# Designing a minibinder for a bacterial helix-turn-helix transcriptional regulator

Target: MEYYQKQPHQGKYKNPTDCPVINTLSLISGKWKMVIFWAIVNDINRFGAIMKAVPDISKRMLTKELRELEMDELVSRQVYAEVPPRVEYSLTDRGKSLMPILEEMKRWGEMNFDQSSTQAYK

Starting binder: SIQDTFDFIFDYIQYLENEEEMKKLYEEAEKYVEEIVKEYSPEEAEEIRKEFEKEFKEAKEIKKELDQ

The predicted pose of the binder on its target:
């Protein structure tokens, strides 16, 4: 007579790591991914430009993070036939679909953390 | 520019599949460097060539590590 009238859970998340929120976090977690992602959003989208805009990132780490962002289909890489060829990164449609989420996280952060220094940033 | 050449190396090298393609990238990038250095003193040109060698070696090593 124990469980007949209610399902303890719908079985939606049988393993805590199968949660959609956890899966989303795994795409965007880490020290560098979101900083790089945000740089690309702001048209800082070439390797050297990102290196200058992201303090303390190494060439190795930037290379690794860009590969992972591309592999996760959040950014795409375009090669333009110039001399020398120019490579740019941009958001995919999947990457763009994360923007409302990231904007809400940013808003939450602005409301919930004291800022001891002013950022001239729009 | 010199930075454009280095950006090209670091981005393009990641998608190469063999040593023949790697050699072609090196030769192409070296041609860009040699055009750039024509506008510099001999001393500055040599510094730029040394930096190119350093950058190319680093990019190749990073690719090797990440391909594993």
């Amino acid at each position: 007579m124990e469980y007949y009238q209610k399902q303890p859970h719908q079985g939606k998340y049988k393993n805590p790591t199968d949660c959609p929120v956890i899966n989303t976090l795994s795409l965007i977690s880490g020290k560098w991914k979101m900083v790089i992602f945000w740089a690309i959003v702001n048209d800082i989208n070439r390797f050297g430009a990102i290196m200058k805009a992201v303090p303390d990132i190494s060439k190795r780490m930037l290379t690794k993070e860009l590969r992972e962002l591309e592999m996760d289909e959040l950014v795409s890489r375009q090669v333009y036939a110039e001399v020398p060829p120019r490579v740019e990164y941009s958001l995919t449609d999947r990457g763009k679909s994360l923007m409302p989420i990231l904007e809400e996280m940013k808003r939450w952060g602005e409301m919930n953390f004291d800022q001891s220094s002013t950022q001239a940033y729009k | 520019s010199i930075q454009d050449t280095f950006d090209f190396i670091f981005d393009y090298i990641q998608y190469l599949e063999n040593e023949e393609e790697m050699k072609k990238l090196y030769e192409e990038a070296e041609k860009y460097v040699e055009e750039i250095v024509k506008e510099y003193s001999p001393e500055e040109a040599e510094e730029i060539r040394k930096e190119f060698e350093k950058e190319f070696k680093e990019a190749k090593e990073i690719k090797k590590e990440l391909d594993q």

The target site combines helical residues (F47, G48, K59 to E70), strand residues (R77, V87, Y89) and loops (R46, V83 to P85). The 68-residue binder meets it mainly through helices 1 and 3, with Y32 reaching in from helix 2.

All structures and outcomes here come from computation, not measurement. Each variant is built on and compared with the incumbent, the best design so far, and changes always name binder residues.

## 1. D7Q and L66Y

Together, D7Q and L66Y are predicted to weaken affinity greatly. D7 lies against target F47 and hydrogen-bonds to the G48 backbone, while L66 rests on target T63, K64 and R67. The variant cannot be placed reliably, so its contacts offer no explanation.

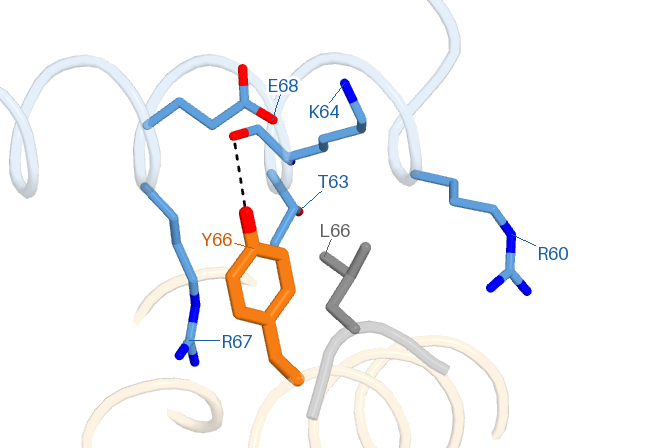
L66Y near target R60, T63, K64, R67 and E68, with the old side chain gray, the new one orange and target residues blue. In every panel, a dashed line is a polar contact in that particular model; some don't hold up in repeat predictions, and the text doesn't count them.

## 2. E55V and E65Q

Swap in E55V and E65Q, and the modelled binder ends up weaker. Both helix 3 glutamates form salt bridges, with target K59 and R60 respectively. V55 makes no lasting contact and Q65 offers only a hydrogen bond, suggesting that this basic patch prefers acidic partners.

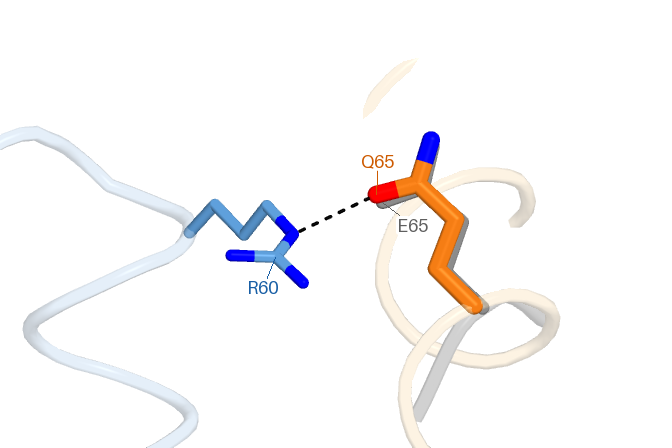
E65Q beside target R60.

## 3. Y15H and Y32S

With Y15H and Y32S, predicted binding goes down. H15 gives up tyrosine's contact with target E70 and hydrogen-bonds to R77 instead. Small S32 merely grazes target P84, whereas tyrosine covers V83 to P85. Binder D4 also loses its contacts, and new ones from D7 and D11 apparently fail to compensate.

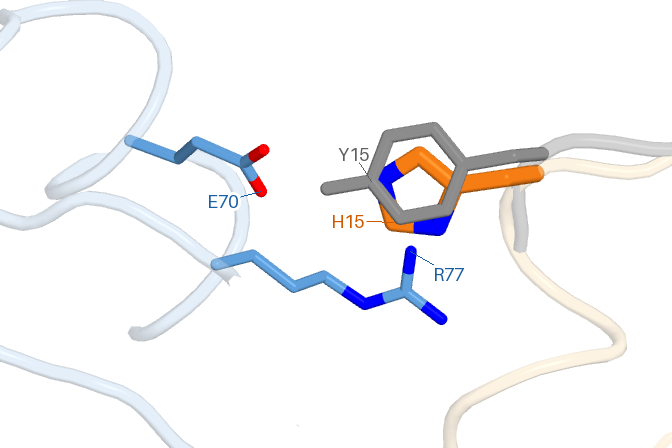
Y15H with target E70 and R77.

## 4. F8W and E58R

Computed affinity after F8W and E58R is reduced. W8 adds target V87 to phenylalanine's contact with P85, but R58 forfeits the salt bridge to target K59, and binder D11 loses a backbone hydrogen bond to R77. Reversing a charge near basic residues is a plausible cost.

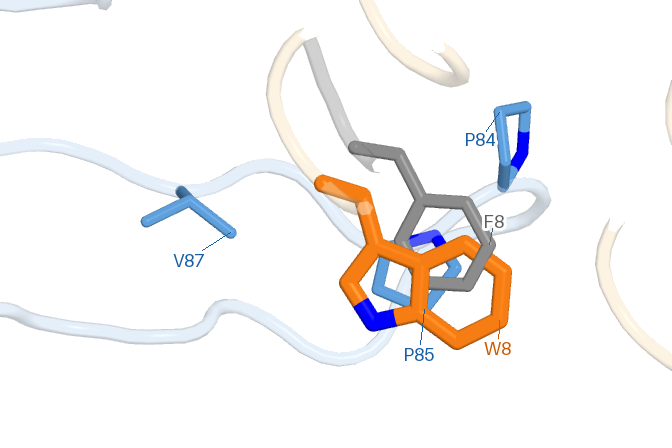
F8W with target P84, P85 and V87.

## 5. D4Y and D67E

The binder with D4Y and D67E is expected to bind less avidly than the incumbent. Y4 lies against target R46 and R86, replacing aspartate's R46 salt bridge and P84 contact. E67 keeps its charge but loses the bridge to target R67, so reach and geometry probably matter too.

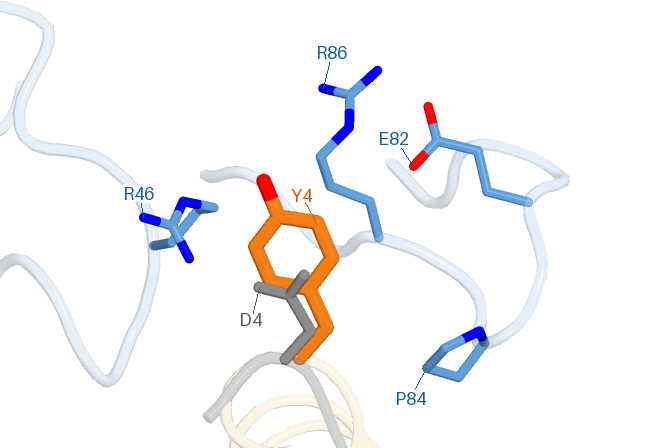
D4Y among target R46, E82, P84 and R86.

## 6. Y32W and E55K

Y32W with E55K weakens predicted affinity. W32 covers the same target loop residues as tyrosine, V83 to P85. K55, however, replaces a salt bridge with a positive charge beside target K59, and repulsion is the likelier problem.

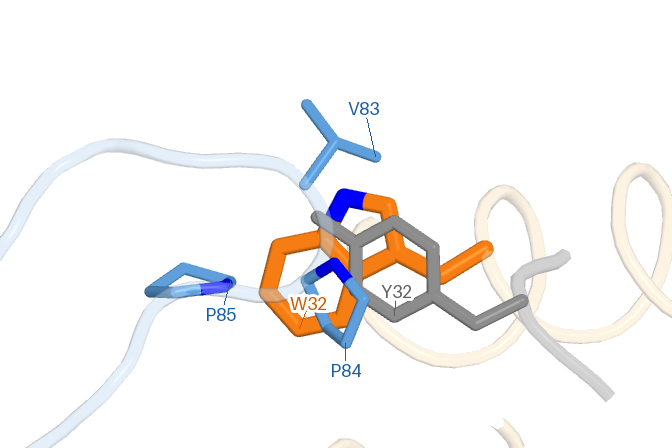
Y32W with target V83, P84 and P85.

## 7. D7P and E65N

Introduce D7P and E65N, and the prediction is a weaker binder. P7 touches target G48 without aspartate's hydrogen bond, and proline may distort helix 1, where D4 loses its contacts. Neutral N65 still meets target R60 but cannot form a salt bridge.

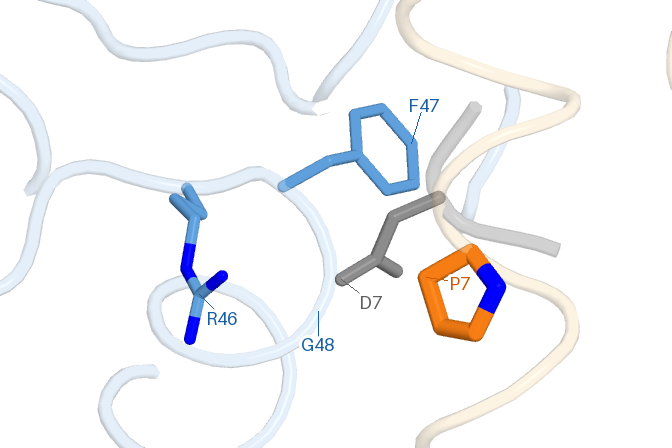
D7P near target R46, F47 and G48.

## 8. D4N and D11V

With D4N and D11V, predicted binding goes up. N4 holds target R46 by a hydrogen bond instead of a salt bridge. V11 gives up aspartate's hydrogen bonds and nestles among target F47, R77, V87 and Y89. Burying a carboxylate is costly, so valine may suit this largely nonpolar patch better, though neither change is tested alone. Both are carried forward in the new incumbent.

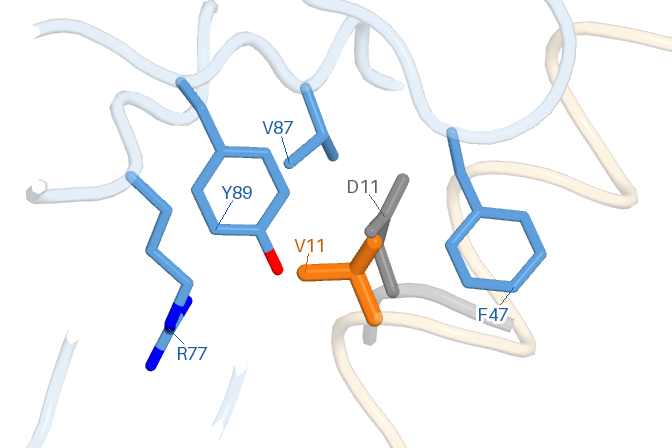
D11V among target F47, R77, V87 and Y89.

## 9. E65D and L66T

Modelled affinity after E65D and L66T is reduced. D65 preserves the salt bridge to target R60, but smaller, polar T66 loses leucine's hold on target T63, K64 and R67. Binder D67 also loses its bridge. The end of helix 3 seems to need nonpolar bulk.

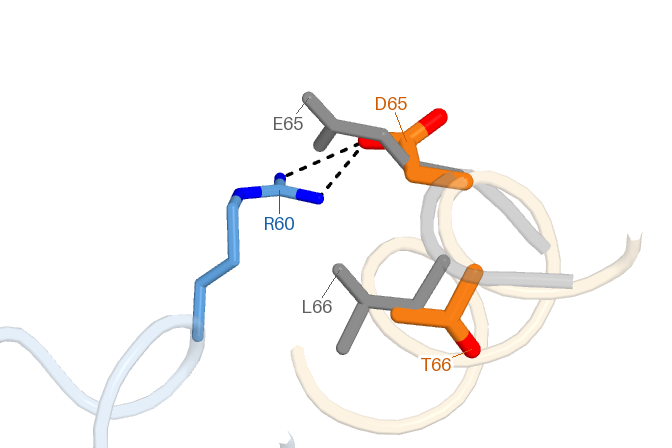
L66T and E65D, with target R60 drawn and the old binder superimposed on the new pose.

## 10. Y15K and Y32M

The binder carrying Y15K and Y32M is predicted to bind less avidly than the incumbent. K15 forms a salt bridge with target E70 but brings its charge close to R77, which may cancel the benefit. M32 retains target P84 and P85 but not V83.

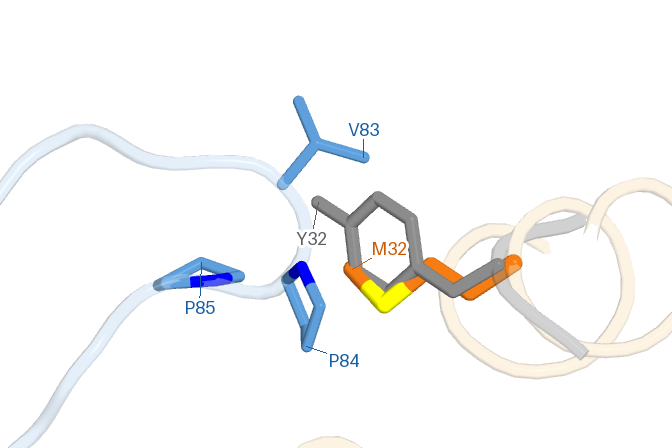
Y32M with target V83, P84 and P85.

## 11. S1N and T5P

S1N with T5P sharply weakens computed affinity. Both original residues only brush target P84; N1 brushes K52 instead, and P5 has no stable contact. Binder N4 loses its hydrogen bond to R46, and Y32 leaves P85. Proline may disturb the start of helix 1 and displace its neighbours.

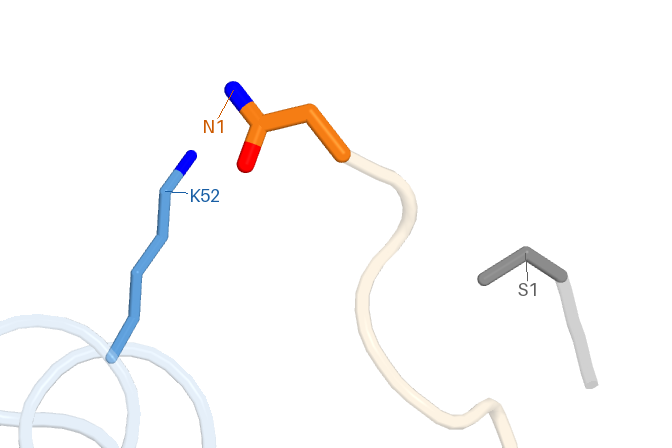
S1N near target K52, with the old binder superimposed on the new pose.

## 12. Q3V and K63V

Swap in Q3V and K63V, and the binder is expected to end up weaker. V3 meets target G48 more fully than glutamine, while position 63 stays marginal to target R67. Binder N4 rearranges its hydrogen bonds around R46 and A49. These contacts do not clearly explain the decline.

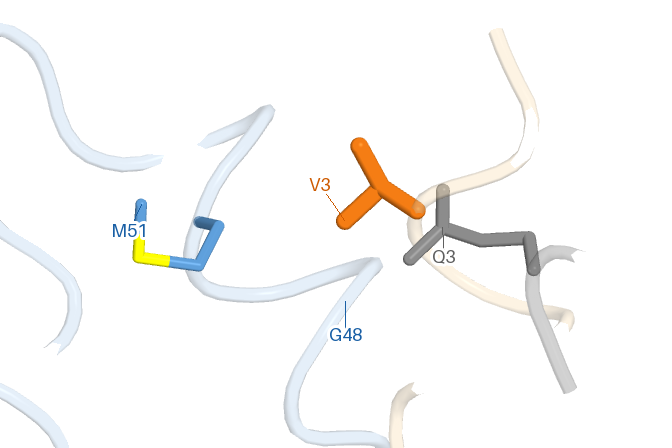
Q3V near target G48 and M51, with the old binder superimposed on the new pose.

## 13. F10E and Q14F

With F10E and Q14F, predicted binding falls steeply. E10 keeps target F47 but loses K59, placing a charge against an aromatic ring. F14 still touches target T63 and R67 but cannot make glutamine's hydrogen bond to R67. Either mismatch could contribute.

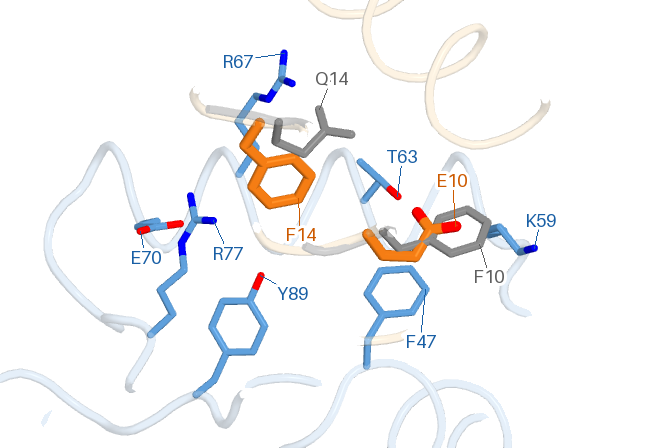
Q14F and F10E among target F47, K59, T63, R67, E70, R77 and Y89.

## 14. Y32W and I62T

Predicted affinity after Y32W and I62T is reduced. W32 again preserves the loop contacts. T62 keeps target R60 and T63 but loses K59, as does binder E58. Isoleucine probably fits better against the aliphatic stems of these basic residues.

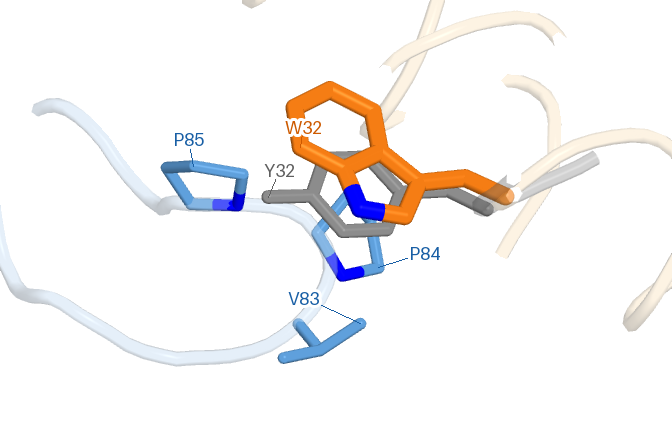
Y32W against target V83, P84 and P85.

## 15. Y15F and I62T

The binder with Y15F and I62T is predicted to bind far less avidly than the incumbent. F15 still lies against target E70 and R77 but lacks the hydroxyl that bonds to E70. T62 again loses target K59. The larger drop hints that position 15 benefits from a polar group.

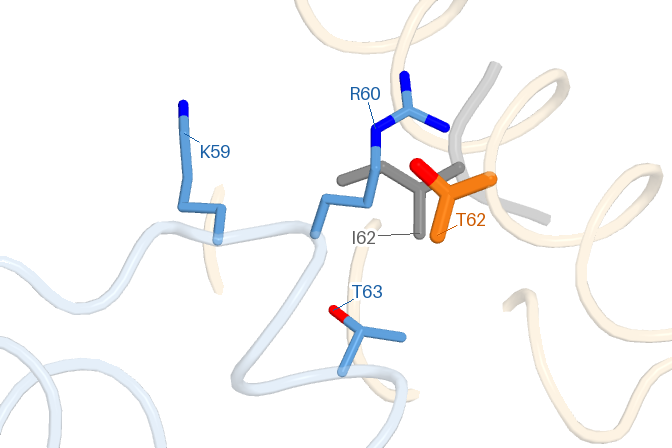
I62T with target K59, R60 and T63.

## 16. F10I and Y15H

F10I with Y15H leaves predicted affinity about as it is. I10 keeps target F47 without K59, and H15 hydrogen-bonds to target R77 in place of E70. Histidine may be an adequate substitute, or the changes may offset each other. The incumbent stays.

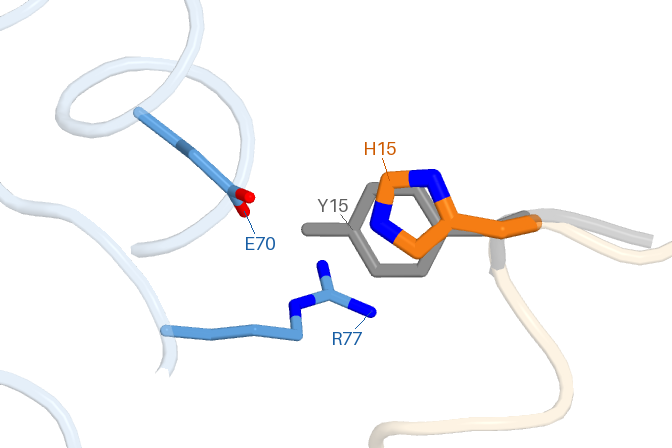
Y15H beside target E70 and R77.

## 17. F10N and Y32W

Introduce F10N and Y32W, and the modelled binder ends up stronger. N10 keeps target F47 but not K59, and W32 covers target P84 and P85 but not V83. Binder N4 gains hydrogen bonds to target E82 and the P84 backbone, so a better-seated helix 1 may explain the gain. Y32W also appears in weaker variants, and neither change can take sole credit. Both are kept.

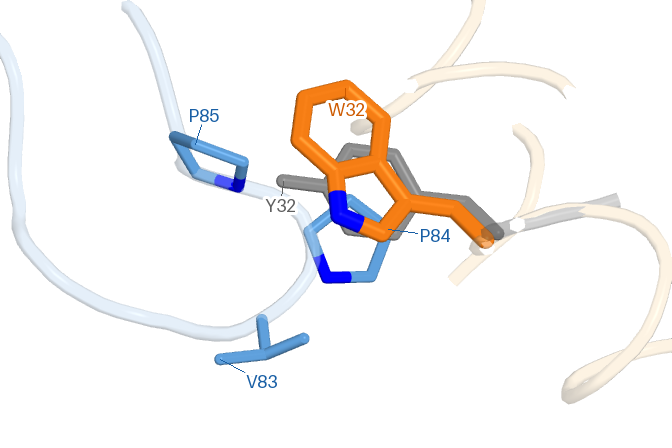
Y32W alongside target V83, P84 and P85.

## The final design

The best design carries D4N, F10N, D11V and Y32W, and is predicted to bind far better than the start, with a confidently modelled interface.

Final sequence: SIQNTFDFINVYIQYLENEEEMKKLYEEAEKWVEEIVKEYSPEEAEEIRKEFEKEFKEAKEIKKELDQ

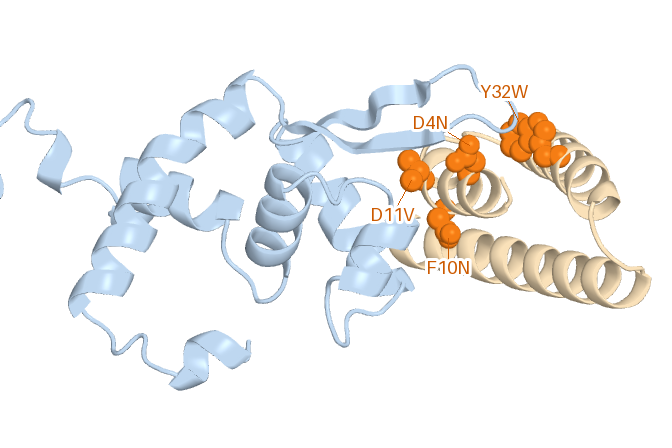
The final complex, with the target pale blue, the binder pale orange and side chains that differ from the start as orange spheres.

## What this target wants

Because every variant pairs its changes, these preferences are inferences. On helix 1, the predictions favor a compact nonpolar V11 against target F47, V87 and Y89, with binder F8 and Y12 covering the neighbouring loop and strands. Around this core they favor hydrogen-bonding side chains: N4 for target R46 and E82, D7 for R46 and G48, Q14 for R67, and Y15 for E70. Position 10 need not be aromatic, and asparagine serves in the best design.

On helix 2, they favor an aromatic residue at position 32 over the target's prolines. On helix 3, they favor nonpolar I62 and L66, flanked by acidic E55, E58, E65 and D67 facing target K59, R60 and R67.

They disfavor proline in helix 1, removing or reversing the helix 3 acidic charges, threonine at 62 or 66, and phenylalanine in place of the hydrogen-bonding residues at 14 and 15.